Researcher: The target is a Toprim domain-containing protein from Zophobas morio.

Target sequence: MKFQEIILVEGKGDVERIKQAFPNDEIDFLISHGLGFNEKLLELCRQANESRGLIVFTDPDGPGNKIREKVNEYLNFKCKNAFIDKKKIVDHGKIGVAEAELVDIVEAIKNAVTFEGNNGETIS

Starting minibinder: MSESERIRVVSIRRARFGDSYIYAVEIYNAETGKTRLVTMEADDEDDLSDLSEEERRVILEAVKKQ

Backbone model:
Amino acid sequence: MKFQEIILVEGKGDVERIKQAFPNDEIDFLISHGLGFNEKLLELCRQANESRGLIVFTDPDGPGNKIREKVNEYLNFKCKNAFIDKKKIVDHGKIGVAEAELVDIVEAIKNAVTFEGNNGETIS
Amino acid sequence: MSESERIRVVSIRRARFGDSYIYAVEIYNAETGKTRLVTMEADDEDDLSDLSEEERRVILEAVKKQ
Repeated sequence: MKFQEIILVEGKGDVERIKQAFPNDEIDFLISHGLGFNEKLLELCRQANESRGLIVFTDPDGPGNKIREKVNEYLNFKCKNAFIDKKKIVDHGKIGVAEAELVDIVEAIKNAVTFEGNNGETIS
Repeated sequence: MSESERIRVVSIRRARFGDSYIYAVEIYNAETGKTRLVTMEADDEDDLSDLSEEERRVILEAVKKQ
């Protein structure tokens, strides 16, 4: 079955791991290759989000968070986000989507959501 | 407090993550005129290492109010 959303990841290892988690699905990816500040990549993400929907699924680390932040800023928070609990992964000495258990990847993608919230409120 | 308003929270959003949340906080810097987005997991202050003490304090106070 063809997966609706396009999934943004950081590298080919992530792609391979996600395909293992969804062996019966066709999934299309965008790959940042570790640098998510490329204007061309951001525009591709915007187009993907408008046509099919985008799930941001970068590593739960500094560089991955920066990619997620930049994409969400560019898209005005209108994309979905998938998360892996880094505390569950770090026990193996590596952090990333490529190192996550397949069940956790399935749950992260199935539970992908937009950032929702209140307007910033500061009581002065 | 007017001097401490150099850094202000513009918005706070969250995404459910297990029994907790990932927060997305936009902060405005009056000195630069720029807004930036910072994400953090609840109870994980290490995600804020790139920020000044003012920025960290403002974000942490906003997250604690949630």

Modeller: All structures and changes in binding here are predictions, not measurements.

Researcher: What does Ser20Arg do in the binder's second strand?

Modeller: The modelled interface improves. Serine has no steady contact, whereas arginine forms a salt bridge with the target's Asp85. That pairing probably outweighs the nearby positive charge of target Lys87 and a lost hydrogen bond from the binder's Leu37 backbone to target Glu73. This mutant becomes the parent.

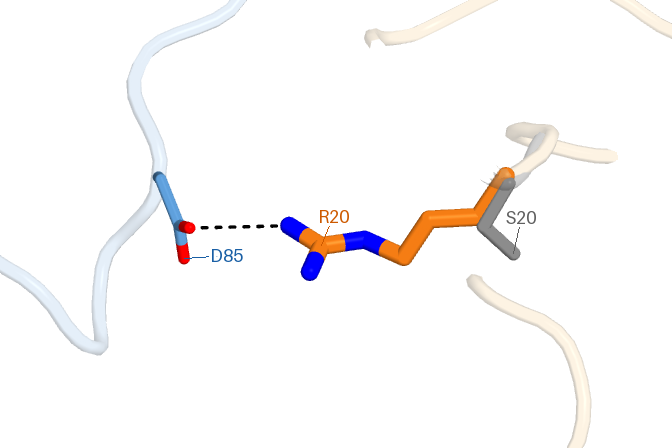
Ser20Arg beside target Asp85, with the old side chain in gray, the new one in orange and target residues in blue. These views use one predicted model apiece and draw its polar contacts as dashes; the text goes by what most predictions agree on, which may be fewer bonds.

Researcher: And Ala24Tyr, on the same strand?

Modeller: It ranks far lower. Alanine rests against the target's Phe115, but with tyrosine the model cannot place the binder reliably. The ring may be too large for the space.

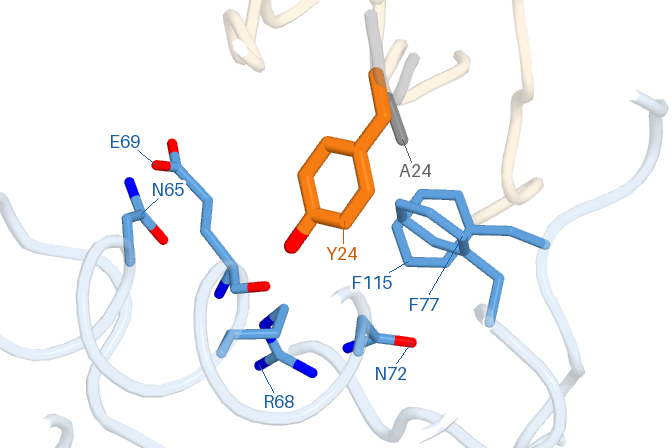
Ala24Tyr with target Glu69, Asn72, Phe77 and Phe115.

Researcher: How does Ala15Val fare in the first strand?

Modeller: It underperforms in silico. Valine keeps alanine's contacts with target Phe83 and Phe115 and adds Val113, but the binder shifts. Its Ile12 reaches target Ile123, while its Arg13 leaves Glu116 and Gly117 and its Arg14 loses a backbone hydrogen bond with Glu116. The branched side chain seems to disturb the pairing of the two backbones.

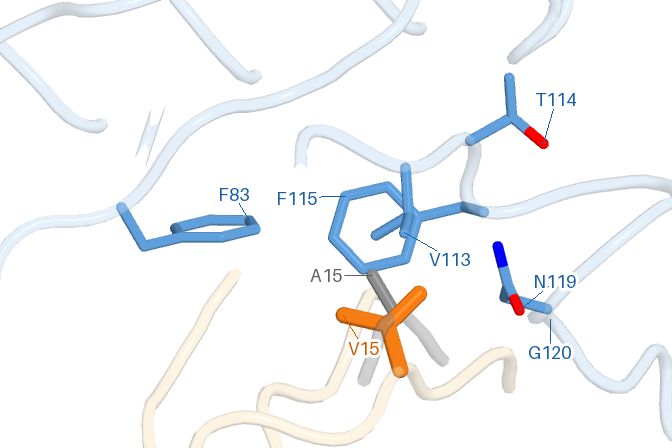
Ala15Val with target Phe83, Val113 and Phe115.

Researcher: What about Leu37Met, in the third strand?

Modeller: The mutant is much less likely to bind, by the model. Methionine touches target Glu69 and Phe77, as leucine does, and adds Asn72. Leucine's branched shape may fit better, though the contacts don't explain so large a drop.

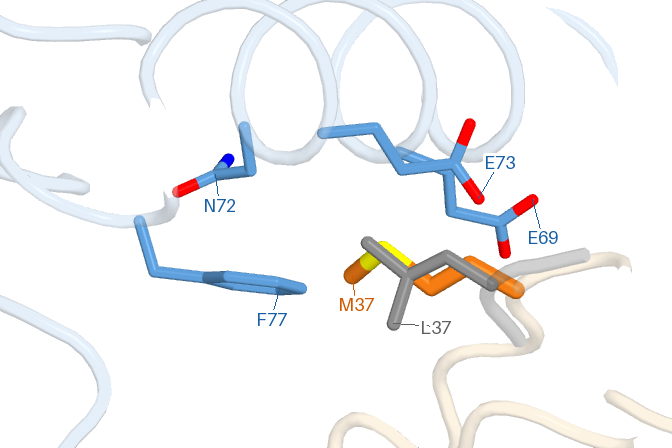
Leu37Met with target Glu69, Asn72, Glu73 and Phe77.

Researcher: Tyr23Ile, back in the second strand?

Modeller: That ranks lower. Tyrosine only grazes target Phe115, isoleucine makes no lasting contact, and the binder's Arg13 slips off target Gly117. Tyrosine may help indirectly, by supporting the binder's sheet.

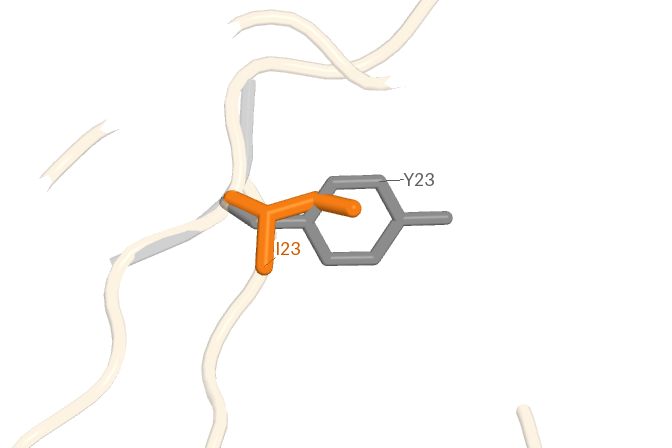
Tyr23Ile, with no target residue near enough to show.

Researcher: What happens with Ala42Gly, in the loop after the third strand?

Modeller: It outperforms the parent in silico and replaces it. Neither residue holds a contact with the target, so the interface offers no explanation. Glycine might let the loop bend more comfortably.

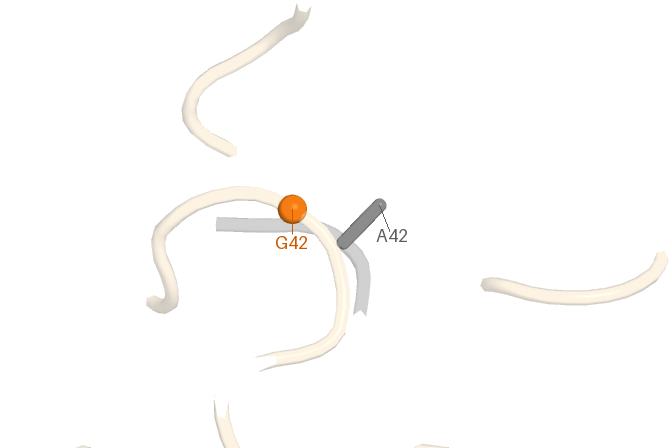
Ala42Gly, with no target residue in range.

Researcher: And Glu41Asp, next door?

Modeller: The modelled interface improves, so this edit carries forward with Arg20 and Gly42. Glutamate lies against target Lys86 but also near the negative Asp85. The shorter aspartate keeps the lysine contact and appears to ease the repulsion. The binder's Leu37 also regains its hydrogen bond to target Glu73.

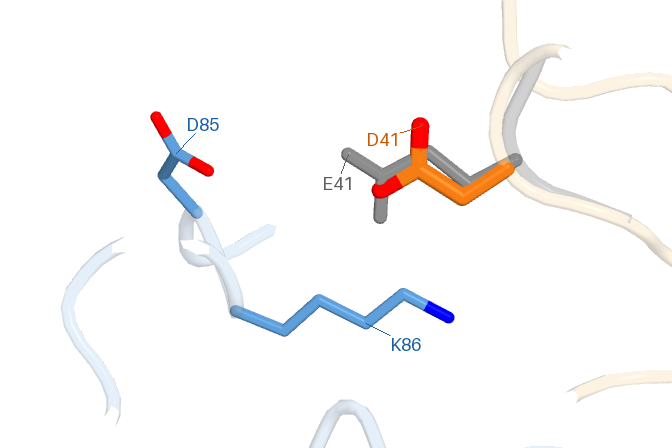
Glu41Asp with target Asp85 and Lys86.

Researcher: How does Leu37Ser compare?

Modeller: It underperforms in silico. Serine still meets target Glu69, Glu73 and Phe77 and keeps the backbone hydrogen bond. The binder's Ala24 and Thr39 even gain contacts with target Phe77 and Asn65, respectively. Still, a small polar group probably covers Phe77 poorly, and the methionine result suggests shape matters too.

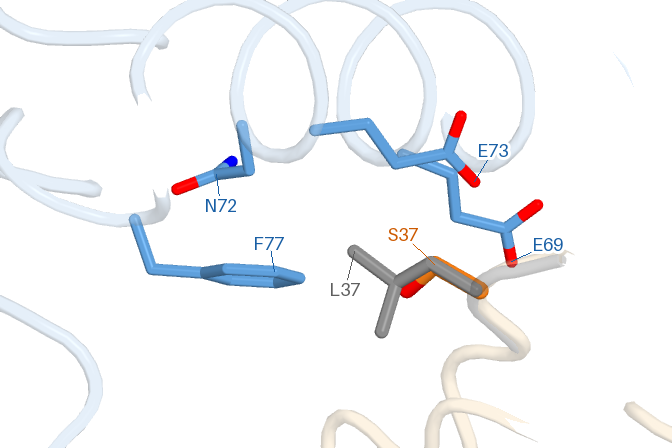
Leu37Ser with target Glu69, Glu73 and Phe77.

Researcher: Does Arg16Thr matter in the first strand?

Modeller: The ranking is about level, and the parent stays. Either residue just brushes target Val113. The binder's Asp41 now sits near target Asp85, so its escape from that charge is not secure.

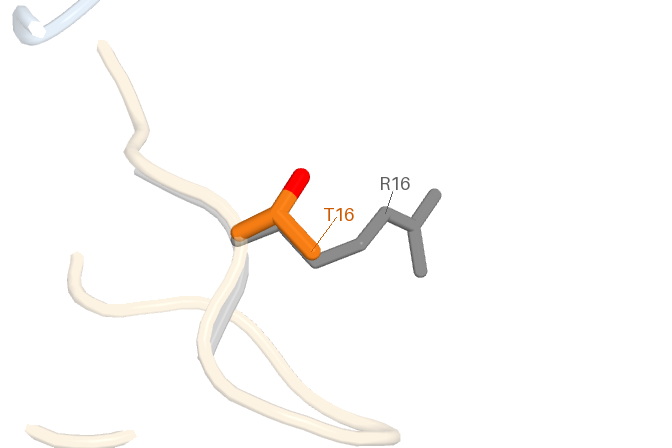
Arg16Thr, with no target residue close enough to draw.

Researcher: What comes of Glu26Trp, in the second strand?

Modeller: The modelled interface deteriorates. Tryptophan keeps glutamate's contact with target Phe77 and adds Glu73, while the binder's Arg13 gains a hydrogen bond to the backbone of target Phe115. Those gains don't account for the result, but the bulky ring may sit awkwardly.

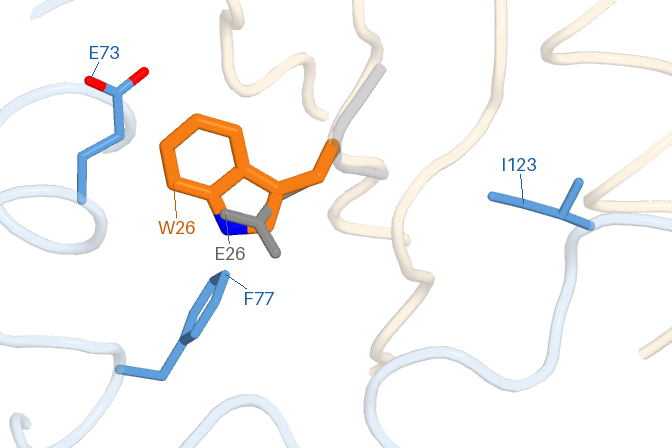
Glu26Trp with target Glu73, Phe77 and Ile123.

Researcher: And Ala24Tyr on the current parent?

Modeller: It ranks far lower here too. This time tyrosine has a defined position, against target Arg68, Glu69, Asn72 and Phe77 as well as Phe115. But the binder's Glu26 loses Phe77, its Thr39 stops packing against Glu69, and its Leu37 loses the bond to Glu73. The ring apparently wedges its neighbours away from the target.

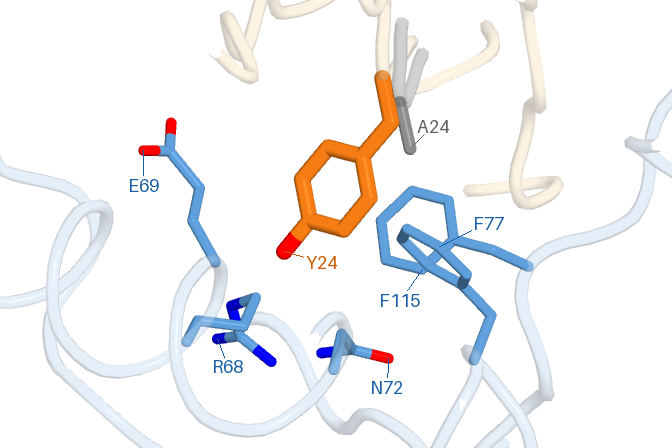
Ala24Tyr with target Arg68, Glu69, Asn72, Phe77 and Phe115.

Researcher: What does Phe17Arg do in the first strand?

Modeller: It makes binding less likely, by the model. Phenylalanine lies across target Phe83, Ile84 and Asp85. Arginine gives up Ile84 and forms a salt bridge with Asp85, but the binder's Arg20 loses its own. The design seems to sacrifice aromatic packing just to move a charge pair.

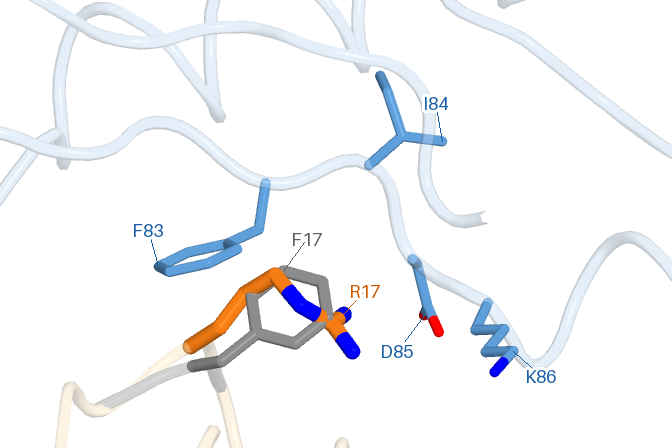
Phe17Arg with target Phe83, Ile84 and Asp85.

Researcher: Val38Ala, in the third strand?

Modeller: It performs much like the parent in silico and is not kept. Both residues have only a glancing contact with target Glu69. The bond from the binder's Leu37 to target Glu73 disappears at no evident cost.

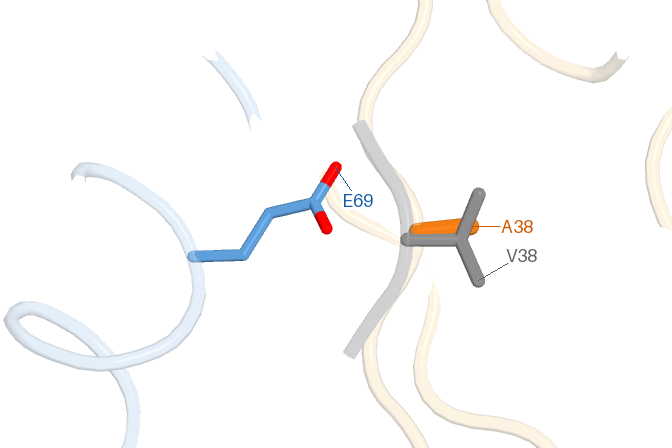
Val38Ala with target Glu69.

Researcher: How about Arg14Lys, in the first strand?

Modeller: The modelled interface holds steady, and the parent remains. This position hydrogen-bonds to target Glu116 backbone to backbone, which lysine does just as arginine does.

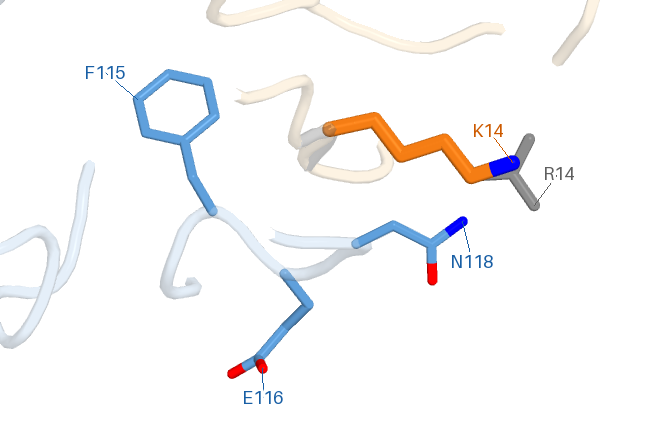
Arg14Lys with target Phe115, Glu116 and Asn118.

Researcher: And Asp41Asn?

Modeller: That mutant ranks lower. Asparagine is similar in size but neutral, and it loses touch with target Lys86. The binder's Leu37 again lets go of target Glu73. Taken with glutamate, this suggests the position needs both a negative charge and a short reach.

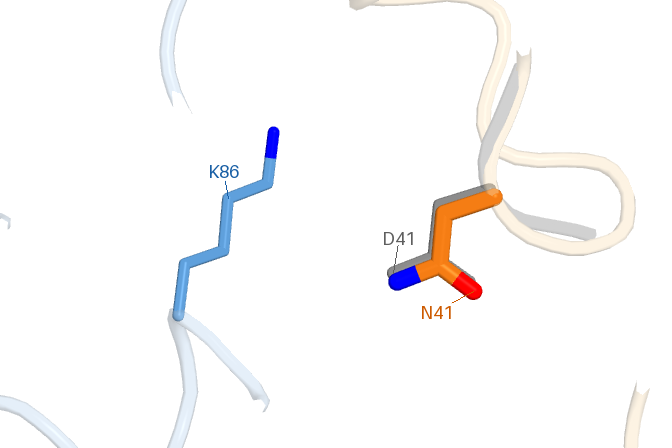
Asp41Asn with target Lys86.

Researcher: What does reversing a charge with Glu26Lys do?

Modeller: Binding is about as likely as before, by the model, so the parent stands. Lysine leaves target Phe77 and only skims Glu73, and the binder's Leu37 loses its hydrogen bond. The position seems to tolerate either charge on a flexible chain better than tryptophan's bulk.

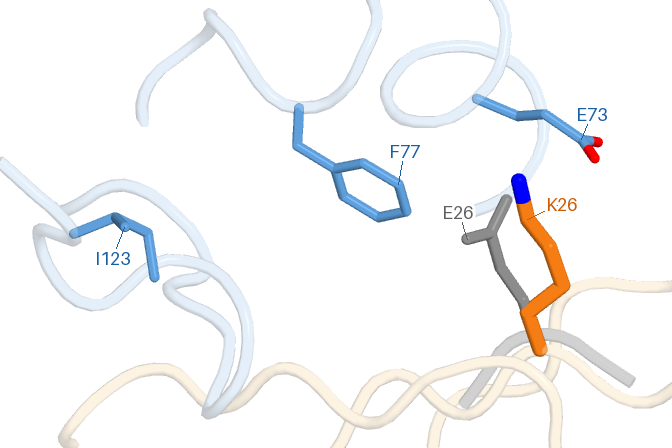
Glu26Lys with target Glu73, Phe77 and Ile123.

Researcher: Val9Asn, early in the first strand?

Modeller: It ranks about the same and is not carried forward. Neither residue engages the target steadily. The bond from binder Leu37 to target Glu73 drops out here too, so it looks easily lost and of little consequence alone.

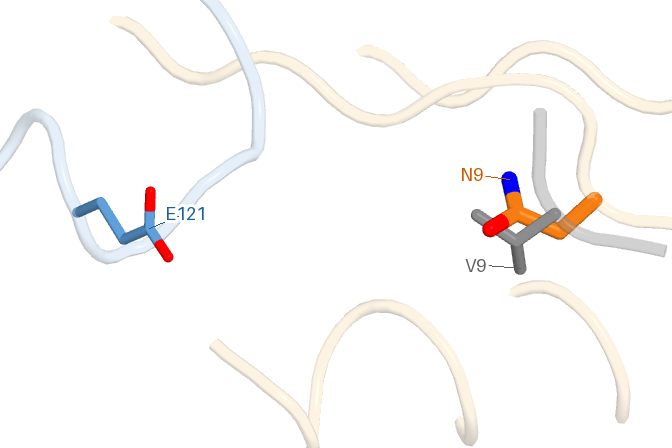
Val9Asn with target Glu121.

Researcher: What about Ala15Gly?

Modeller: The modelled interface deteriorates sharply. Without alanine's methyl group, the position loses target Phe83 and only grazes Val113, Thr114 and Phe115. The binder's Phe17 comes off target Ile84 and Asp85, while its Arg20 settles against Asp85 and its Asp41 nears that like charge. Alanine seems to fill a space that glycine leaves empty and valine crowds.

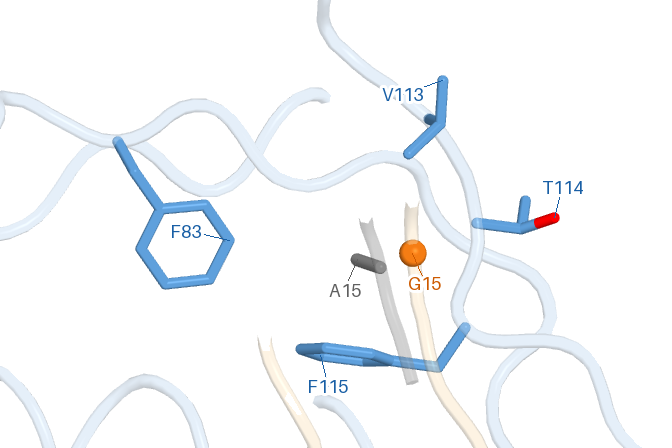
Ala15Gly with target Phe83, Val113, Thr114 and Phe115.

Researcher: Which design comes out best overall?

Modeller: The one combining Ser20Arg, Ala42Gly and Glu41Asp. It ranks far higher than the starting design, and its interface is predicted with confidence.

Final sequence: MSESERIRVVSIRRARFGDRYIYAVEIYNAETGKTRLVTMDGDDEDDLSDLSEEERRVILEAVKKQ

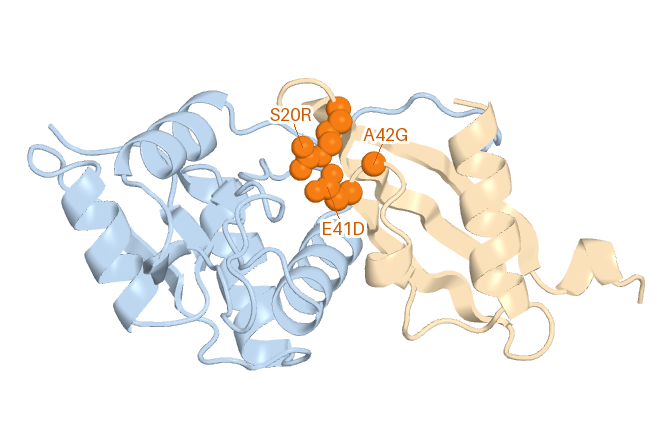
The final complex, with the target in pale blue, the binder in pale orange and the side chains that differ from the start as orange spheres.

Researcher: So what does this target want from a binder?

Modeller: The predictions favor a closely fitted sheet over the target's Phe77, Phe83 and Phe115. On the binder, that means alanine at 15 and 24, an aromatic ring at 17 and leucine at 37. The binder's Arg13 and Ile22 add packing, its Thr39 hydrogen-bonds to target Glu69, and its backbone at 14 pairs with target Glu116.

Around that core, they favor matched charges: binder Arg20 for target Asp85, and a short acid at 41 for target Lys86. The binder's Asp44 and Asp47 also pair with Lys86, and its Asp50 with target Lys66, though these positions are untested. Glycine is preferred at 42 and tyrosine at 23, for less clear reasons, while 9, 14, 16 and 38 tolerate the replacements tried.

The model disfavors extra bulk at binder positions 15, 24 and 26, glycine at 15, methionine or serine at 37, a neutral amide at 41, and an arginine at 17 that competes with Arg20. Touching more of the target does not reliably improve predicted binding, particularly when it dislodges neighbours that already fit.